Side-chain swaps in a nanobody designed against an ABM domain protein

The target was an ABM domain-containing protein from Micrococcales, possibly represented here by a single domain. Its site combined a helical surface, bearing both nonpolar and charged residues, with a proline-rich loop and the adjoining strand.

Target sequence: MPQPDVTVVRVVPQPGRTEAVLAVMREVVPIIHEEDGNLLYTVNVEANGDIWFVEKWASREHADRHGRESSVIPILVERTTHLMQGPPEIHSLVPVPIGGAKGAL

Starting nanobody sequence: QVQLQESGGGLVQPGGSLRLSCAASGDISSLWLTGWYRQAPGHQRELVAVKFGEDITDYTESVKGRFTISRDNARKMVYLQMNSLKPEDTAVYYCNAFNFGRRSDDDGQYNYWGQGTQVTVSS

All structures and changes in binding were computed, and none was checked by experiment. Residues were numbered sequentially along each chain, not by an antibody scheme. Each trial made one or more swaps in the reference, meaning the best binder up to that point, initially the starting nanobody.

Trial 1 combined R102→Y and N111→L in CDR3. Binder R102 had formed a salt bridge with target D64 while lying near the like-charged target R60, and N111 had rested against target P87. Predicted affinity decreased sharply. The variant could not be placed reliably on the target, so its contacts offered no explanation, and neither swap could be singled out.

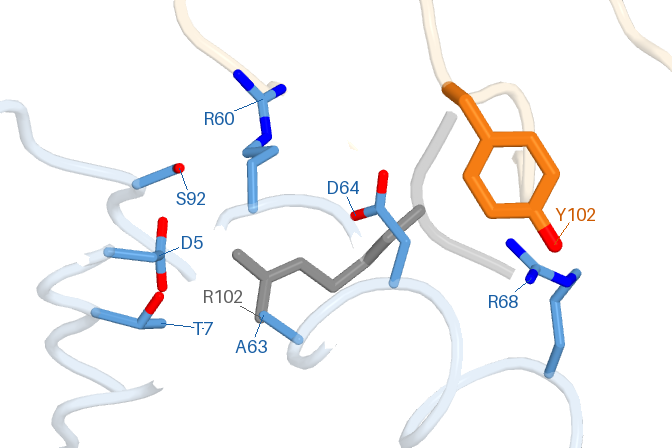
R102→Y overlaid on the earlier pose near target R60, D64 and R68, with the old side chain gray, the new one orange and target residues blue. These views use one predicted model apiece and draw its polar contacts as dashes; the description keeps to bonds found in a majority of the models.

Trial 2 made the swap Y110→M in CDR3, where the tyrosine had touched target I90. The variant was a poorer predicted binder. Methionine still reached I90, but binder R102 lost its salt bridge, suggesting that the ring helped to position the surrounding loop.

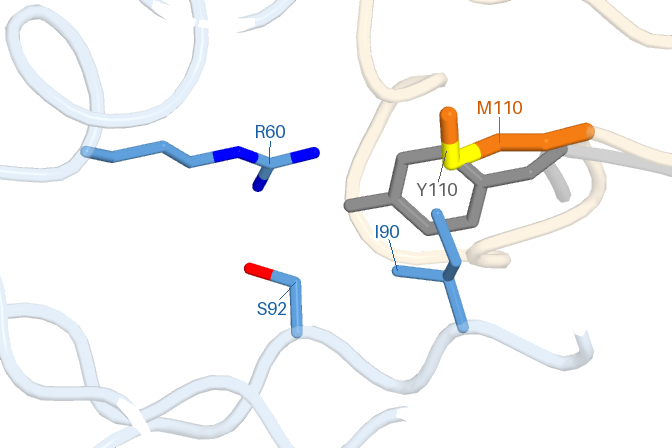
Y110→M beside target R60, I90 and S92.

In trial 3, F98→Y added a hydroxyl to a CDR3 ring that had lain against target P87, P88 and I90. A large predicted loss followed. No dependable binding geometry emerged, although a hydroxyl might have been costly to bury on so nonpolar a patch.

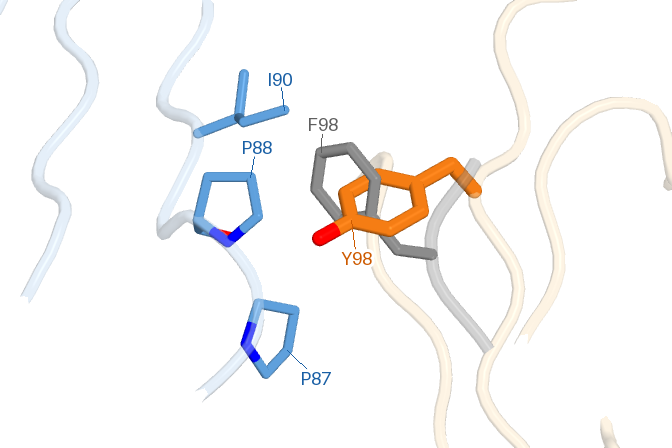
F98→Y with target P87, P88 and I90.

Trial 4 removed the same ring from that patch through F98→A. This variant was expected to be a much weaker binder. Alanine kept target P87 but reached neither P88 nor I90, and contacts shifted elsewhere, with binder R45 gaining hydrogen bonds and R102 losing its salt bridge. A methyl group was probably too small to fill the space.

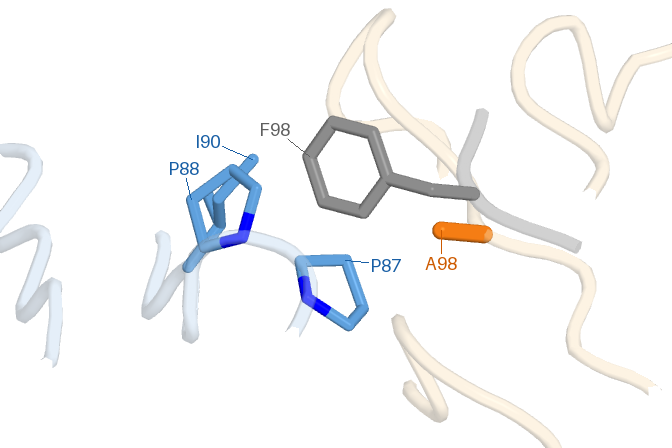
F98→A with target P87, P88 and I90.

Trial 5 paired F100→P with R102→K. In CDR3, F100 had covered target G67, I73 and V77 on the helical surface, while R102 had bridged to target D64. Predicted affinity decreased. Proline met only G67, and lysine scarcely reached D64, so lost nonpolar contact, the lost salt bridge or a constrained backbone could each have contributed.

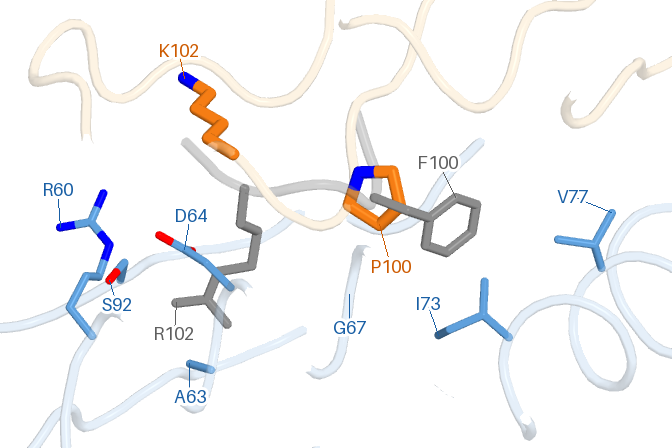
F100→P and R102→K near target D64, G67, I73 and V77.

Trial 6 changed that helix-facing phenylalanine through F100→L, together with R103→Q at a position lacking any persistent target contact. The result was a predicted loss. Leucine retained only target I73, although Q103 met target R68 and binder Y110 hydrogen-bonded to target R60. Reduced coverage of the helical surface was a plausible cause, but the swaps were not tested separately.

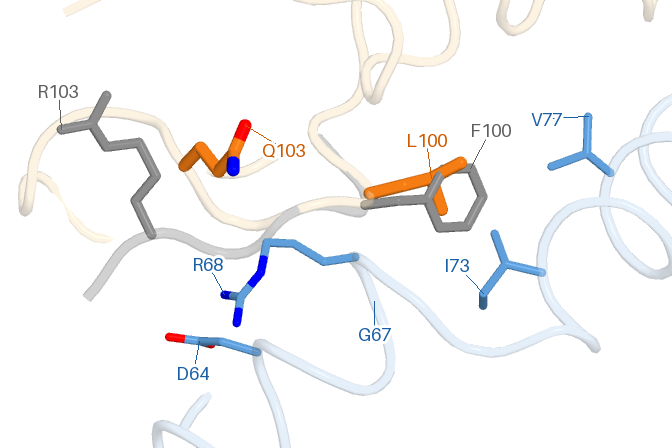
F100→L and R103→Q near target G67, R68, I73 and V77.

Trial 7 introduced F98→L where the ring had contacted target P87, P88 and I90. Predicted affinity increased, and this variant became the reference. Leucine settled against P88, and binder N111 gained a hydrogen bond to that residue's backbone. Leucine may have supplied enough nonpolar bulk while letting the neighbouring chain adjust.

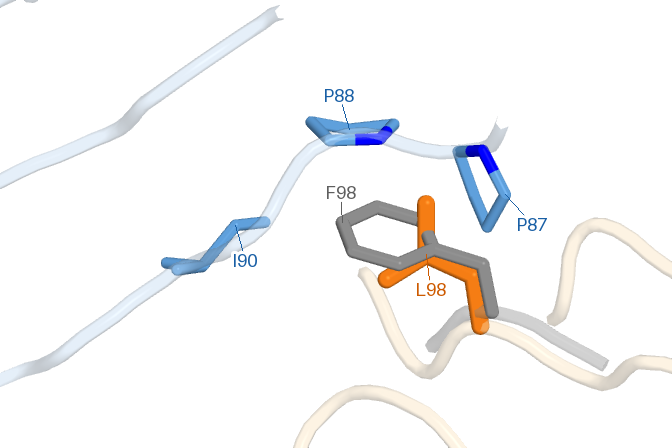
F98→L with target P87, P88 and I90.

Trial 8 tested D106→T at a CDR3 position that had made no lasting contact with the target. The variant was a far poorer predicted binder. Threonine made none either, leaving the result unexplained by contacts.

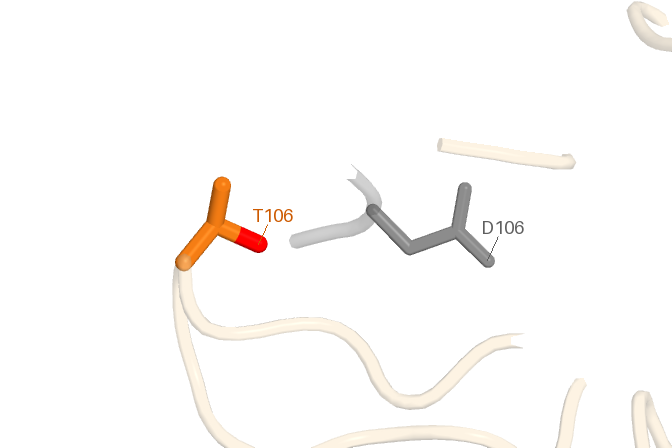
D106→T with the earlier binder overlaid on the new pose and no target residue close enough to draw.

In trial 9, F100→W enlarged the ring lying over target G67, I73 and V77. Predicted affinity fell steeply. Tryptophan touched target G67 and I90 but left I73 and V77, which suggested that the larger ring did not fit where phenylalanine had sat.

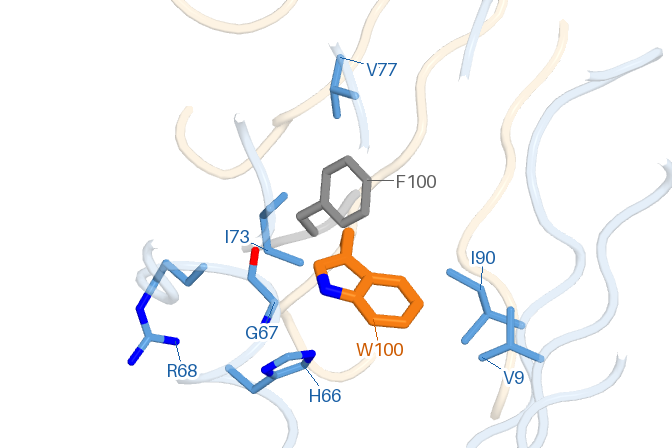
F100→W among target G67, I73, V77 and I90.

Trial 10 used D106→N to replace the non-contacting aspartate with its neutral amide. The predicted loss was large. Asparagine also stayed clear of the target, so contacts gave no reason. The negative charge may have supported the conformation of CDR3.

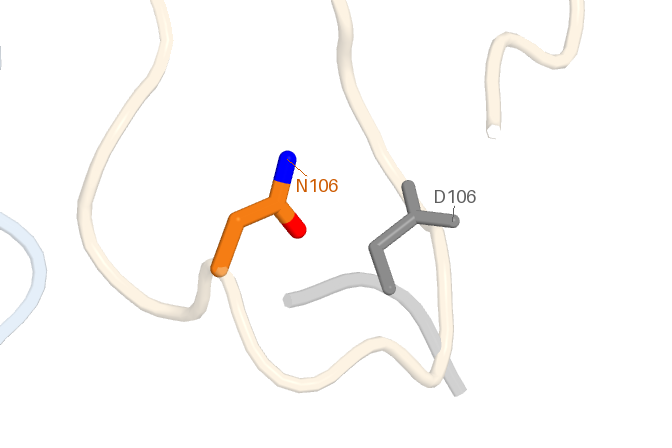
D106→N with the earlier binder overlaid on the new pose and no target residue within drawing range.

Trial 11 examined R102→Y alone. In this reference, the arginine had lain near target R60 without bridging to target D64. The variant was expected to bind much more weakly. Tyrosine leaned on target R68, binder G101 hydrogen-bonded to the same residue, and binder R103 engaged target D64 and S92, but binder F100 lost target V77. The rearrangement may have cost more in nonpolar fit than the new polar contacts returned.

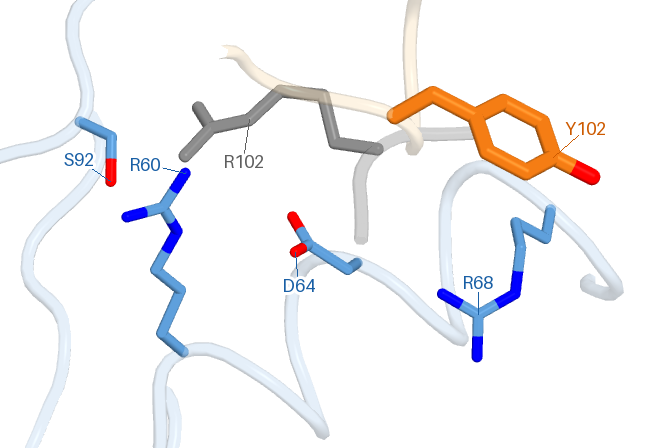
R102→Y near target R60, D64, R68 and S92.

Trial 12 made the CDR2 swap D58→V, where aspartate had touched target H82. It gave a predicted gain and was carried forward with L98. Valine lay against target E78, while in the binder framework Y37 reached target Q85 and Q44 reached target P15 and Q85. Removing a negative charge near E78 probably eased repulsion and allowed a closer fit.

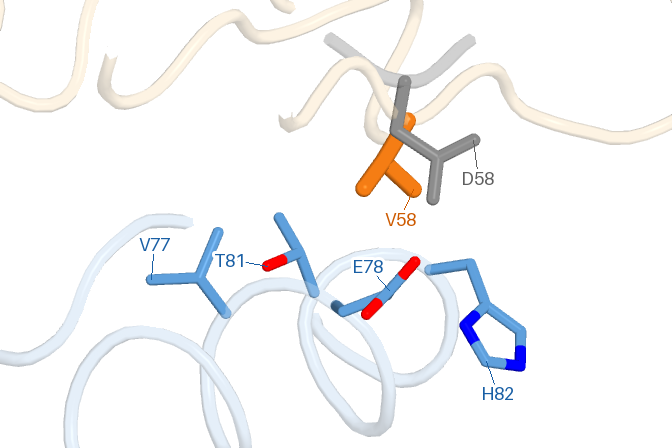
D58→V beside target V77, E78, T81 and H82.

Trial 13 placed a large aromatic residue, through D106→Y, where aspartate had lacked a target partner. Predicted affinity decreased greatly. Tyrosine reached target R60, and binder V58 and F100 added contacts, but the newly acquired framework contacts disappeared. Together with the threonine and asparagine variants, this pointed to an indirect role for the aspartate, perhaps in loop shape or charge balance.

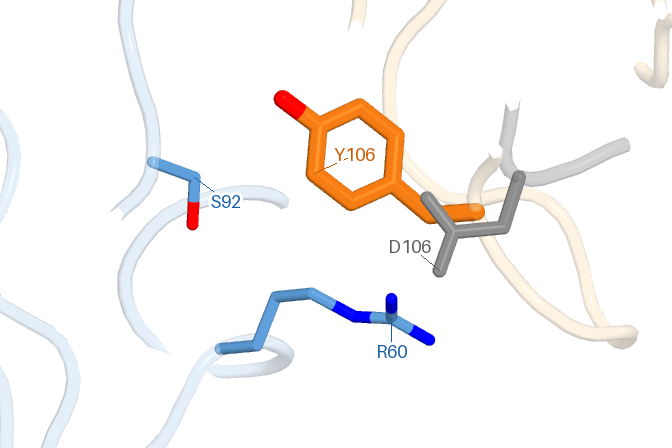
D106→Y near target R60 and S92.

In trial 14, F100→Q put a polar side chain in place of the ring on target G67, I73 and V77. A much poorer predicted binder resulted. Glutamine only grazed target R68, and binder Y37, Q44 and R45 lost contacts, although Y110 gained a hydrogen bond to target R60. An amide was presumably ill suited to the nonpolar patch.

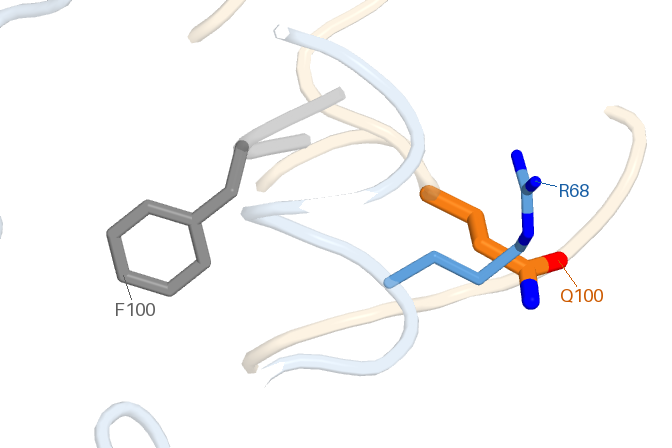
F100→Q near target R68, with the earlier binder overlaid on the new pose.

Trial 15 combined L33→M in CDR1 with the reversion L98→F. Binder L33 had touched target V77, and L98 had touched target P88. The variant was expected to be a stronger binder, and both swaps entered the reference. Methionine spanned target V77 and P87, and phenylalanine again covered target P87, P88 and I90. Binder Y110 exchanged simple contact with target S92 for a hydrogen bond, while binder F100 and N111 lost target G67 and P87, respectively. Because leucine had earlier been favored at position 98, the preference there probably depended on the surrounding residues, although neither swap was isolated in this background.

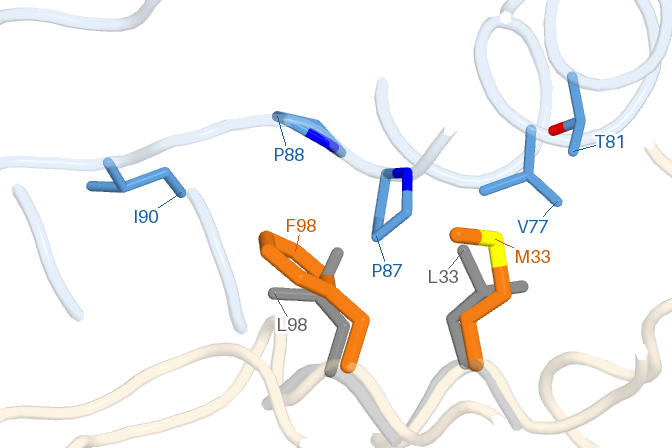
L33→M and L98→F with target V77, P87, P88 and I90.

Trial 16 applied Y110→F to the tyrosine that had rested on target I90 and hydrogen-bonded to target S92. Predicted affinity was essentially unchanged, and the reference was retained. Phenylalanine kept the I90 contact without the hydrogen bond. Considered alongside the earlier methionine variant, this suggested that the ring mattered more than its hydroxyl.

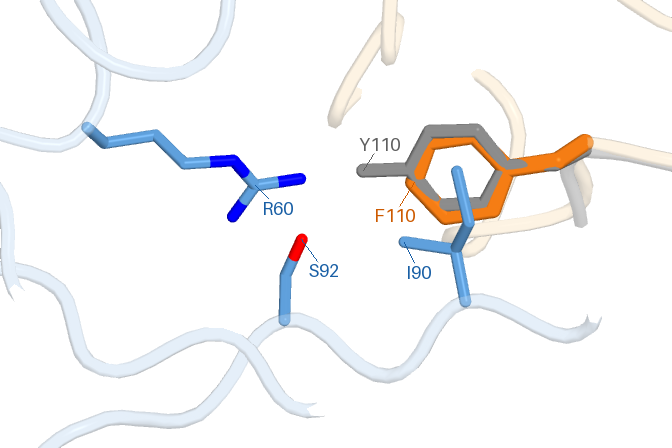
Y110→F beside target R60, I90 and S92.

Trial 17 joined L31→R in CDR1 with F52→Y in CDR2. Binder L31 had contacted target R68, and F52 had covered target I73, P74 and V77. There was no clear predicted gain or loss, and neither swap was kept. Arginine hydrogen-bonded to the R68 backbone, and tyrosine preserved the ring's contacts. Binder F100 regained target G67 as Y110 lost its bond to target S92, so small effects may have cancelled.

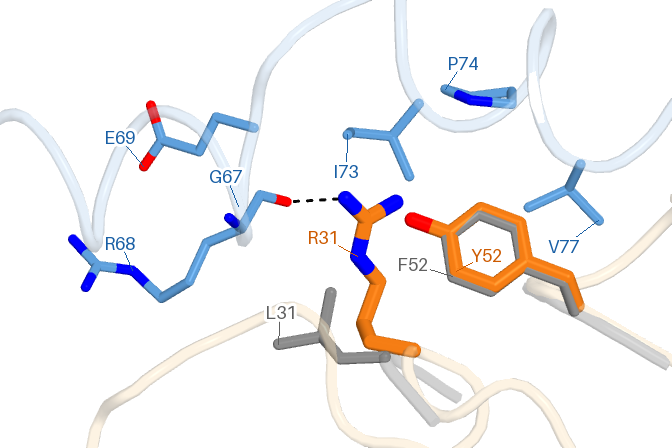
L31→R and F52→Y near target R68, I73, P74 and V77.

The best design overall came from trial 15 and was a far better predicted binder than the starting nanobody. With position 98 back to phenylalanine, it differed from the start only by L33→M and D58→V.

Final nanobody sequence: QVQLQESGGGLVQPGGSLRLSCAASGDISSLWMTGWYRQAPGHQRELVAVKFGEDITVYTESVKGRFTISRDNARKMVYLQMNSLKPEDTAVYYCNAFNFGRRSDDDGQYNYWGQGTQVTVSS

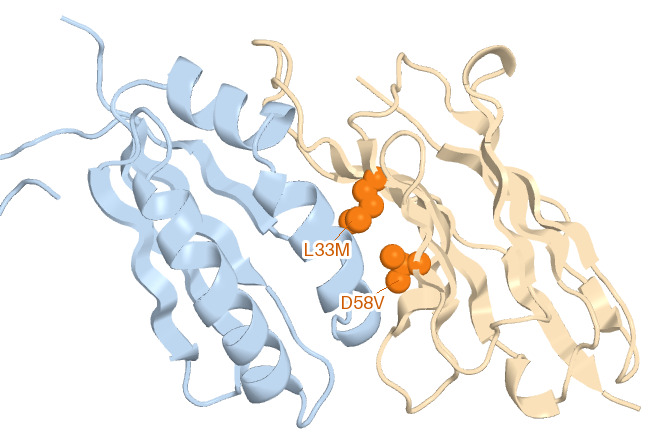
The final complex, with the target pale blue, the binder pale orange and the side chains from L33→M and D58→V as orange spheres.

Taken together, the predictions favored closely fitted nonpolar coverage of target I73 and V77 on the helical surface, and of target P87, P88 and I90 alongside it. On the binder, they favored phenylalanine at position 100, phenylalanine or leucine at 98 according to context, and an aromatic ring at 110. Binder M33, in the company of F98, linked the two patches, and valine was preferred to aspartate at 58, opposite target E78. Binder F52, V50 and I56 and the framework residues Y37, Q44, R45, L47 and W113 also supported the modelled interface, though none was varied alone.

The predictions also favored retaining binder R102, opposite target D64, and binder D106, despite its lack of direct contact. They argued against alanine or tyrosine at 98, an oversized or polar side chain at 100, tyrosine at 102 and methionine at 110. Additional contacts at the edge of the site did not bring a predicted gain when the central nonpolar contacts were disturbed.